# Reading the interface between a minibinder and a DUF4363 family protein

The starting design was a 72-residue minibinder that laid two helices against a DUF4363 family protein from Paenalkalicoccus suaedae.

Target sequence: MLITIVLILSFSLYQSQKELDHQYSRALYQTVLATDQFATYLEDSPESNSNIEIYSLTVTNATRNVYGFNSDMSERNREYRELFSDYETAFIEFQEDNVSVEQLASTVRELHTKLMEDYESQ

Starting binder sequence: SEALAEIKQHEARIDELRGLYEALQIIQIIARRNGASDEAMEKIYDKMKEVLKAIEQEYEKIDAIVDALNNS

Backbone model:
Amino acid sequence: MLITIVLILSFSLYQSQKELDHQYSRALYQTVLATDQFATYLEDSPESNSNIEIYSLTVTNATRNVYGFNSDMSERNREYRELFSDYETAFIEFQEDNVSVEQLASTVRELHTKLMEDYESQ
Amino acid sequence: SEALAEIKQHEARIDELRGLYEALQIIQIIARRNGASDEAMEKIYDKMKEVLKAIEQEYEKIDAIVDALNNS
């Protein structure tokens, strides 16, 4: 009886962990996609900035999902805290004309590159 | 433990602050598309900066609790 209960609980825990890993990978991929799309938009030297806020909101929403899967105590979450904060600050400074579109594009591309590396290393 | 409960309270506050930041981004989009003045937009950006700073302060509190646990 005890051995059977332990096996059932162990299998249940294993399946729960696999589902969490899958959901995290999806959240990370969505952020990889959002950052690539925004970087590409900025790099193409858009004639209008009317869509820039929508691209930025998409990135922010995606990064919030990544935060939700990482423990705030984890080293990975500490690294992402810095990267995402730097991005959000650069976006605000761009909106205030303190950062060029080229500087914002570079910041978004660097964020994308880091996220892609982490996604591919899973 | 009391330390874990305190960390969870800060984590809940951070999640609330991230939701506020996202709402401010939506407000920024609406305000800009409705022709808000430069002065009005600047106030929205100032609030967004305040929220980012508040999030950083919550993380500093968490980091301090973790550091204390590691030194005990």
């Amino acid at each position: 009886m005890l051995i059977t209960i332990v096996l059932i609980l162990s299998f249940s825990l294993y399946q729960s962990q696999k589902e969490l890993d899958h959901q995290y990978s999806r959240a990370l991929y969505q952020t990889v996609l959002a950052t690539d799309q925004f970087a590409t938009y900025l790099e193409d030297s858009p004639e209008s900035n009317s869509n820039i806020e929508i691209y930025s909101l998409t990135v922010t929403n995606a990064t919030r999902n990544v935060y939700g899967f990482n423990s705030d105590m984890s080293e990975r979450n500490r690294e992402y805290r810095e990267l995402f904060s730097d991005y959000e600050t650069a976006f605000i400074e761009f909106q205030e004309d303190n950062v060029s579109v080229e500087q914002l594009a570079s910041t978004v591309r660097e964020l994308h590159t880091k996220l892609m590396e982490d996604y591919e290393s899973q | 433990s009391e330390a874990l409960a305190e960390i969870k309270q800060h984590e809940a506050r951070i999640d609330e602050l991230r939701g506020l930041y996202e709402a401010l981004q939506i407000i920024q989009i609406i305000a800009r598309r409705n022709g808000a003045s430069d002065e009005a937009m600047e106030k929205i950006y100032d609030k967004m900066k305040e929220v980012l700073k508040a999030i950083e302060q919550e993380y500093e509190k968490i980091d301090a609790i973790v550091d204390a646990l590691n030194n005990s």

All structures and effects on binding described here were computed, and none was measured.

The binder's first helix ran along the target's E53, L57, T60 and R64, with nonpolar side chains covering L57 and charged ones pairing with E53 and R64. Its second helix lay against the target's E88, I92 and E96 and, farther along, met R78 and R81. Each mutant was built on the running best and compared with it, beginning with this design. All edits were made in the binder.

## 1. R18→K + Y21→N + Q28→K

R18→K + Y21→N + Q28→K gave a large predicted loss, and the mutant could not be placed reliably on the target. In the first helix, R18 had rested on the target's R64 and Y67, and Q28 on its F91. Y21 had covered the target's T60 and hydrogen-bonded to its E88. Losing that packing may have mattered, but no single edit could be blamed.

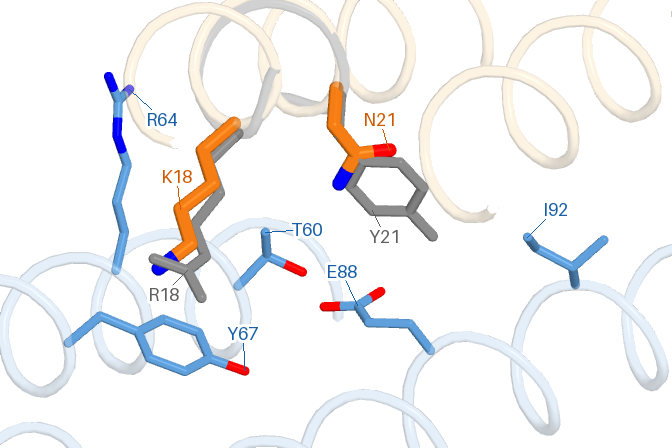
R18→K and Y21→N laid onto the earlier pose near the target's T60, R64, Y67 and E88, with old side chains gray, new ones orange and target residues blue. Each close-up shows one of several predicted models, with close polar atoms joined by dashes; the discussion ignores those that don't recur across predictions.

## 2. E11→N

E11→N was predicted to be severely damaging, again leaving no dependable binding pose. E11, early in the first helix, had touched the target's D72. Removing one of two neighbouring negative charges would ordinarily seem helpful, so the contacts did not explain this result.

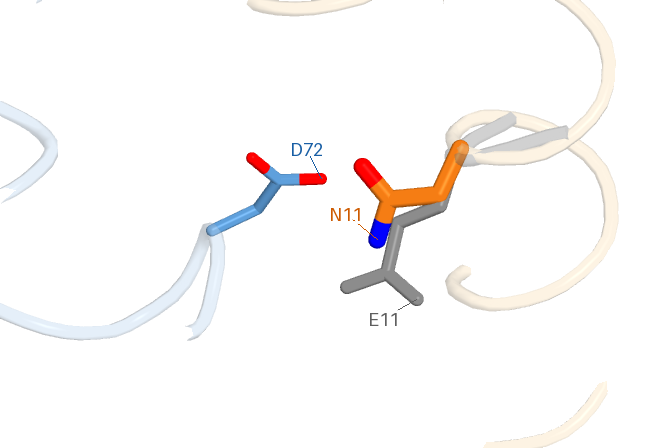
E11→N laid onto the earlier pose beside the target's D72.

## 3. Y45→R

Y45→R brought a large predicted gain. The tyrosine, in the second helix, had lain against the target's I92, Q95 and E96. Arginine gave up I92, kept the other contacts and formed a salt bridge with E96. The binder's own E42 and D46 had started close to that glutamate, so a positive charge probably relieved a crowded acidic patch. This mutant became the running best.

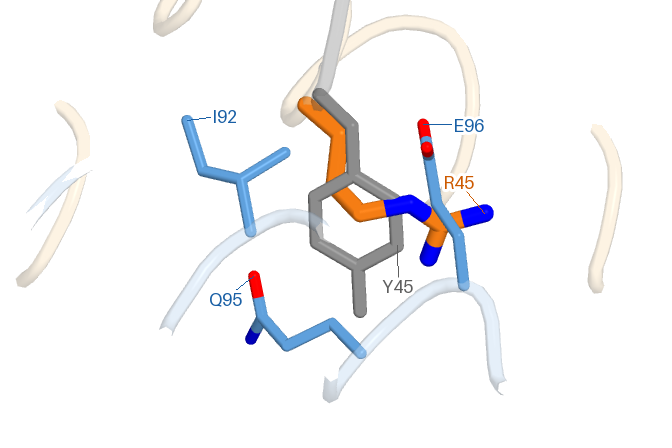
Y45→R with the target's I92, Q95 and E96.

## 4. V51→T + I55→R + L69→I

The combination V51→T + I55→R + L69→I was predicted to be advantageous. None of these second-helix residues had made lasting contact with the target, and T51 and I69 still made none. R55, however, reached the target's E88 and formed a salt bridge. That was a plausible source of the gain, although this mutant alone could not establish it. All three edits were carried forward.

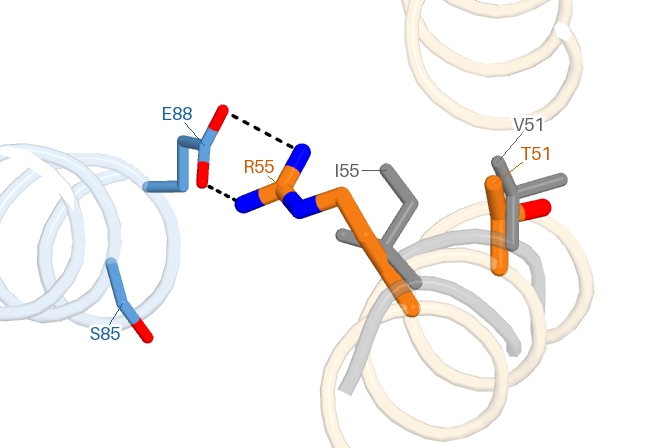
I55→R and V51→T with the target's S85 and E88.

## 5. R18→N + G19→D + Q25→L

R18→N + G19→D + Q25→L was predicted to be tolerated, with little net change. N18 still touched the target's R64 but lost Y67 and a salt bridge to D72, while D19 added a salt bridge to R64. L25 traded hydrogen bonds with the target's S56 and T60 for broader packing that reached F91. These changes may have cancelled out, and the running best stayed as it was.

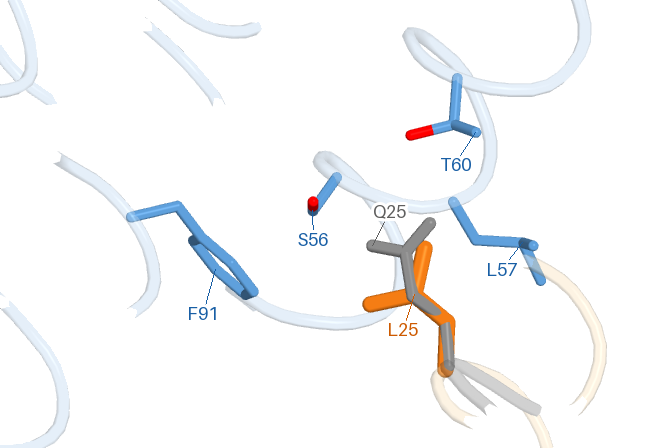
Q25→L among the target's S56, L57, T60 and F91.

## 6. I27→Q

A predicted gain followed I27→Q. Neither side chain at this first-helix position made steady contact with the target, so any effect was presumably indirect. Elsewhere, the binder's E11 gained a salt bridge to the target's R76, I14 settled against its E75, and R18 hydrogen-bonded to its Y67. Why the edit shifted these distant contacts was unclear. Q27 joined the running best.

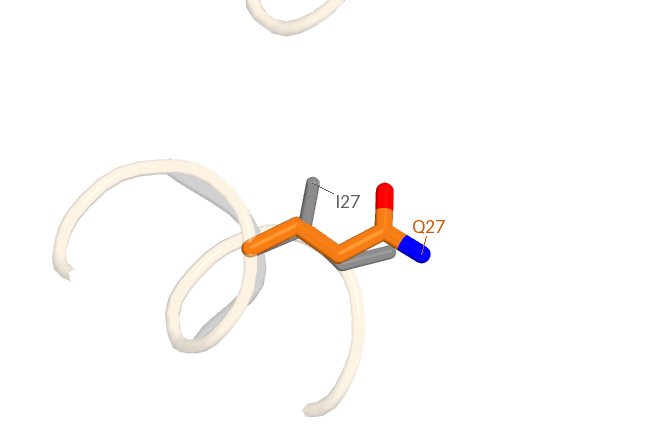
I27→Q, with no target residue near enough to be drawn.

## 7. Y59→R

Y59→R was predicted to be damaging. The tyrosine, late in the second helix, had packed against the target's E75 and R81 and hydrogen-bonded to E75. Arginine lost E75 and put a positive charge beside R81, and either change could have contributed. The binder's E11 and I14 also let go of the target's R76 and E75.

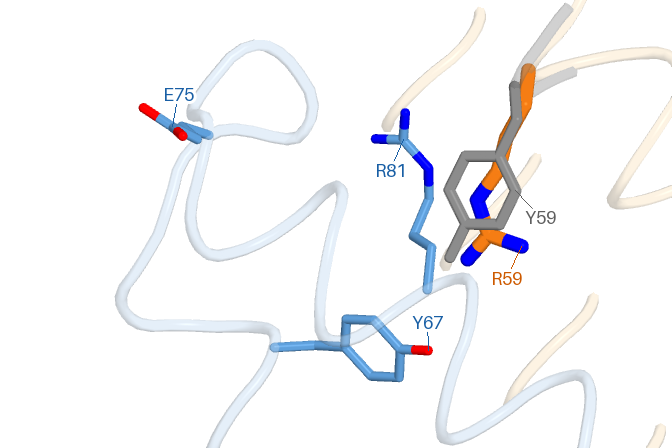
Y59→R near the target's Y67, E75 and R81.

## 8. E22→S + Q25→W + Q28→F

With E22→S + Q25→W + Q28→F, the predicted loss was large and no convincing pose emerged. E22 had formed a salt bridge with the target's R64 and a hydrogen bond with its N61. Q25 had hydrogen-bonded to the target's S56 and T60, and Q28 to its Q95. Serine is short and uncharged, and the two aromatic rings may have been too bulky, but their separate costs remained unknown.

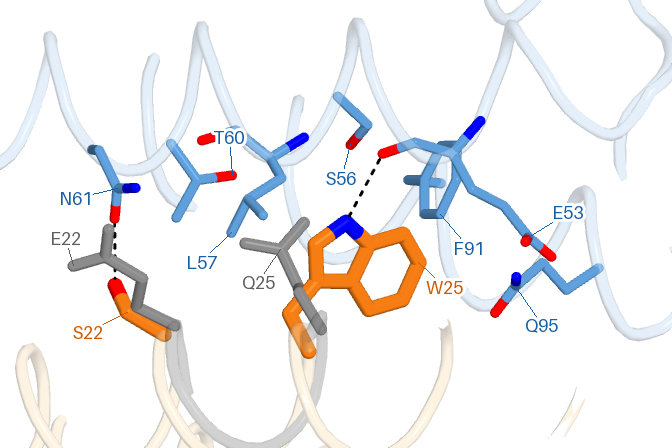
Q25→W and E22→S with the target's S56, L57, T60, N61 and F91.

## 9. R55→H

R55→H produced a predicted loss. The salt bridge to the target's E88 disappeared, and histidine only grazed its Y67. Shorter than arginine and mostly neutral, histidine was probably a poor partner for that glutamate.

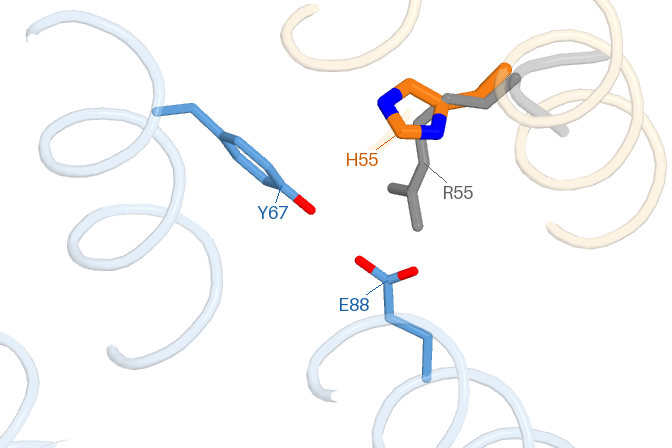
R55→H with the target's Y67 and E88.

## 10. G19→Q + E22→Y + M48→A

G19→Q + E22→Y + M48→A was predicted to be strongly damaging. Q19 gained a hydrogen bond to the target's R64. Y22 still covered the target's L57, T60 and N61, but lost the salt bridge to R64 and the hydrogen bond to N61. On the second helix, A48 scarcely reached the target's I92, against which methionine had packed. The lost charge pair and the thinner nonpolar contact were both reasonable suspects.

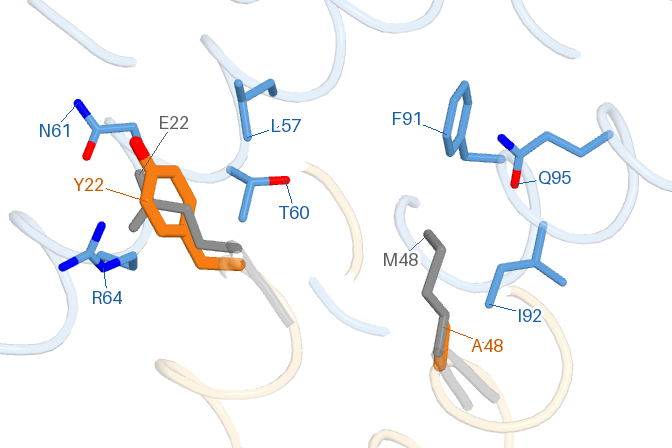
E22→Y and M48→A with the target's L57, T60, N61, R64 and I92.

## 11. I29→W

I29→W led to a predicted loss. Isoleucine, in the first helix, had fitted against the target's E53, I54 and L57, whereas tryptophan kept E53 and I54 but missed L57. The compact branched side chain apparently matched this surface better than a broad, flat ring.

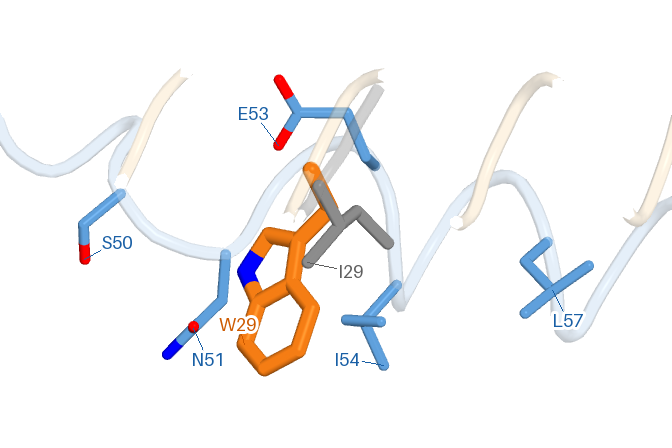
I29→W beside the target's E53, I54 and L57.

## 12. I14→L + R45→D + R55→M

I14→L + R45→D + R55→M caused a large predicted loss, leaving the binder's placement uncertain. I14 had touched the target's E75, while R45 and R55 had paired with its E96 and E88. Neither aspartate nor methionine can replace such a pairing, and aspartate would be expected to repel E96. The edits could not be weighed individually.

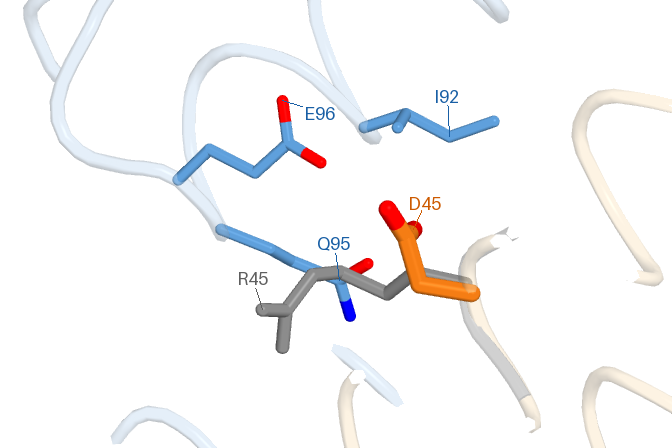
R45→D laid onto the earlier pose near the target's I92, Q95 and E96.

## 13. R18→N + Q25→L + Y59→E

R18→N + Q25→L + Y59→E was predicted to be damaging. N18 kept only the target's R64, losing Y67 and E75, and L25 again exchanged hydrogen bonds for packing that extended to the target's F91. E59 made a backbone hydrogen bond with the target's R81 but lost E75. The first two edits had been tolerated in mutant 5, but alongside D19 and before Q27, so the loss could not be pinned on E59.

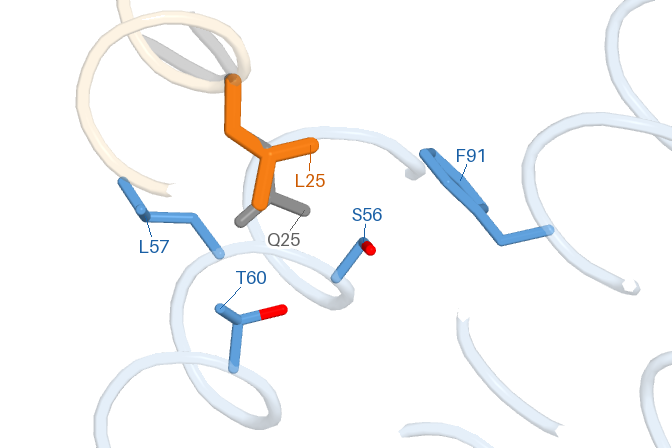
Q25→L with the target's S56, L57, T60 and F91.

## 14. Q28→L

For Q28→L, the result was a predicted loss. Leucine still touched the target's E53 but could not reproduce the hydrogen bond to its Q95. Between these polar neighbours, an amide seemed more useful than a hydrocarbon of similar size.

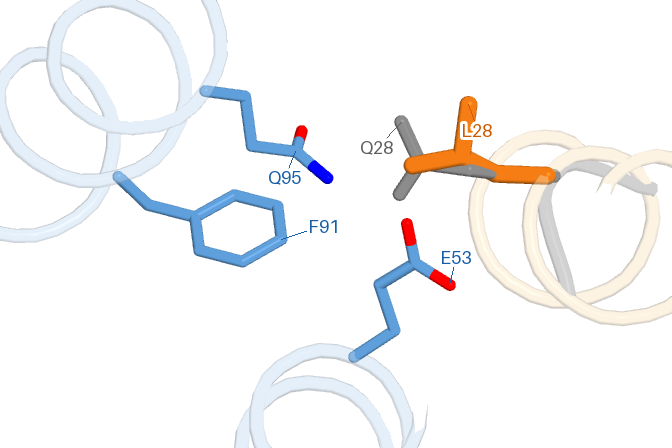
Q28→L near the target's E53, F91 and Q95.

## 15. Y59→K

Y59→K was predicted to be damaging. Lysine packed against the target's R81 but lost E75, as arginine and glutamate had. Since replacements of either charge gave up that contact, the tyrosine's ring and hydroxyl probably mattered more here than charge did.

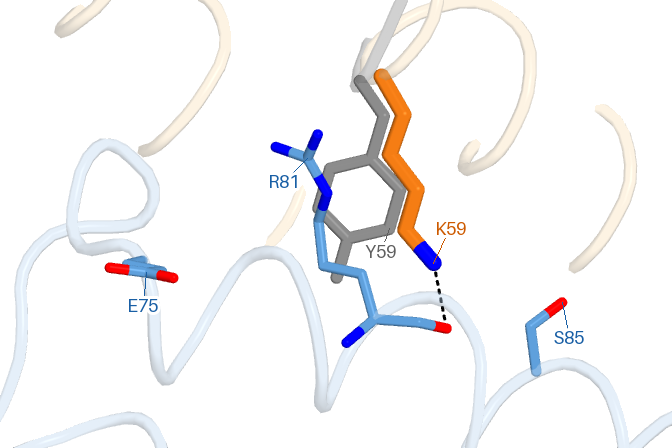
Y59→K with the target's E75, R81 and S85.

## 16. R32→E

The charge reversal R32→E gave a predicted loss. Near the end of the first helix, arginine had rested on the target's S50 and formed a salt bridge with its E53. Glutamate lost both and placed a like charge near E53, most likely turning attraction into repulsion.

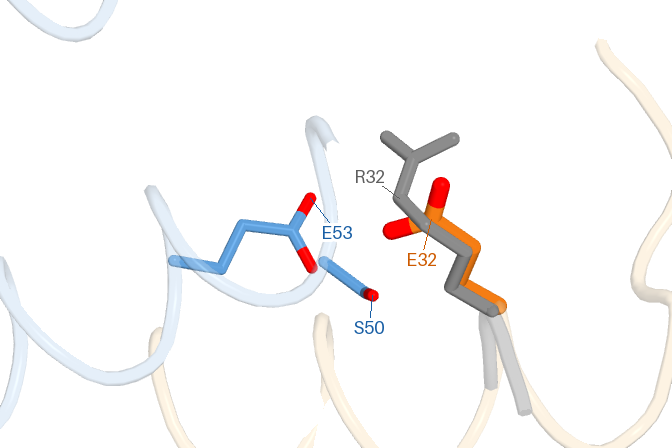
R32→E beside the target's S50 and E53.

## 17. R32→Q + R45→S + D63→Q

R32→Q + R45→S + D63→Q was predicted to be highly damaging. Q32 no longer engaged the target's E53, and Q63 lost the salt bridges to its R78 and R81. S45 held the target's E96 by a hydrogen bond alone. Taken together, the edits suggested that neutral polar groups were poor substitutes for these charge pairs.

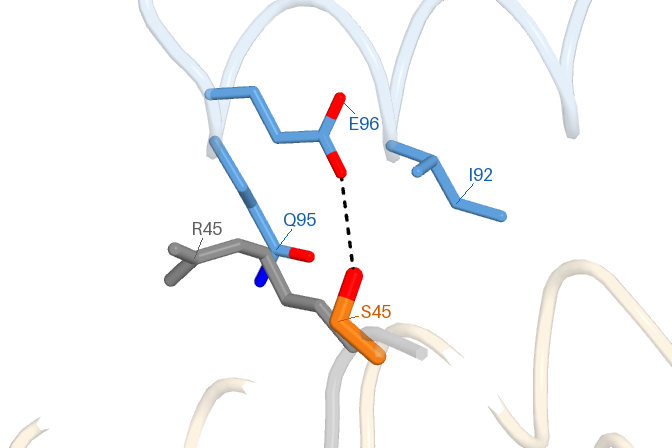
R45→S with the target's I92, Q95 and E96.

## 18. K49→R

K49→R was predicted to be tolerated, with essentially no change. Like lysine, arginine at this second-helix position lay against the target's I92 and paired with its E96. It also reached the target's E93, but the added salt bridge brought no evident benefit, and K49 was retained.

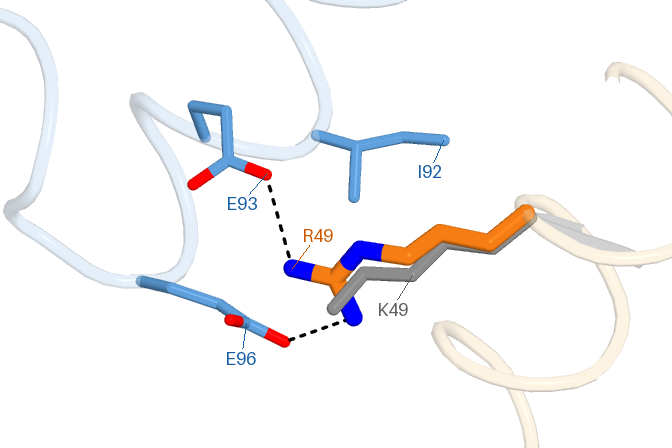
K49→R with the target's I92, E93 and E96.

## 19. R55→M

R55→M resulted in a predicted loss. Methionine is long but uncharged, and it made no lasting contact where arginine had paired with the target's E88. Together with the histidine mutant, this supported a role for the positive charge. One caution applied: the binder's E11 and I14 also lost the target's R76 and E75, as in most of the unfavorable mutants after Q27 was adopted, so the local change may not have been the whole explanation.

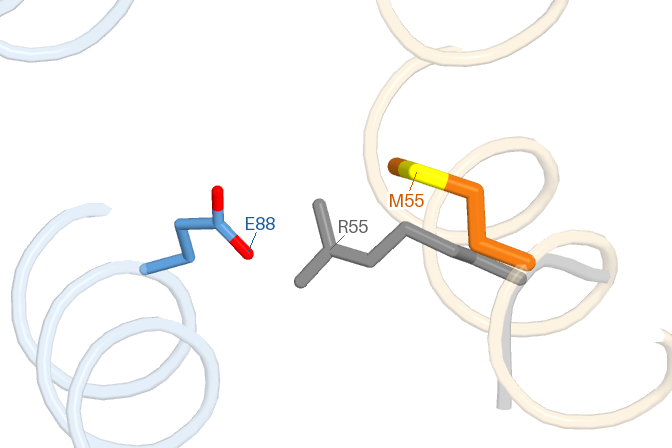
R55→M beside the target's E88.

## The best design and what the target favors

The best design was mutant 6, which carried I27→Q + Y45→R + V51→T + I55→R + L69→I. It showed a large predicted gain over the start, and its interface was modelled with confidence.

Final binder sequence: SEALAEIKQHEARIDELRGLYEALQIQQIIARRNGASDEAMEKIRDKMKETLKAREQEYEKIDAIVDAINNS

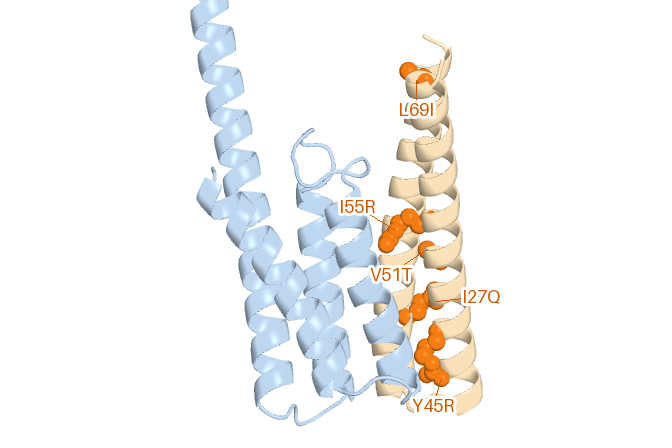
The final complex, with the target pale blue, the binder pale orange and the side chains that differ from the start as orange spheres.

Above all, the predictions favored long, positively charged side chains facing the target's glutamates: binder R45 at E96, R55 at E88 and R32 at E53. Either lysine or arginine served at binder position 49. Acidic binder residues faced the target's arginines, with E22 at R64 and D63 at R78 and R81, although these two were changed only alongside other edits.

Among the uncharged positions, the predictions favored the binder's compact I29 against the target's I54 and L57, its Q28 for hydrogen bonding to Q95, and its Y59 spanning E75 and R81. Binder M48 covered the target's I92 but was never tested alone. Keeping the binder's E11 was also favored, as was glutamine at position 27 away from the interface, though the reasons were less clear.

The changes to avoid, according to these predictions, were neutralizing or reversing the charges that pair with the target, replacing binder Y59 with a charged residue, making position 28 nonpolar, and putting a bulky ring at position 29.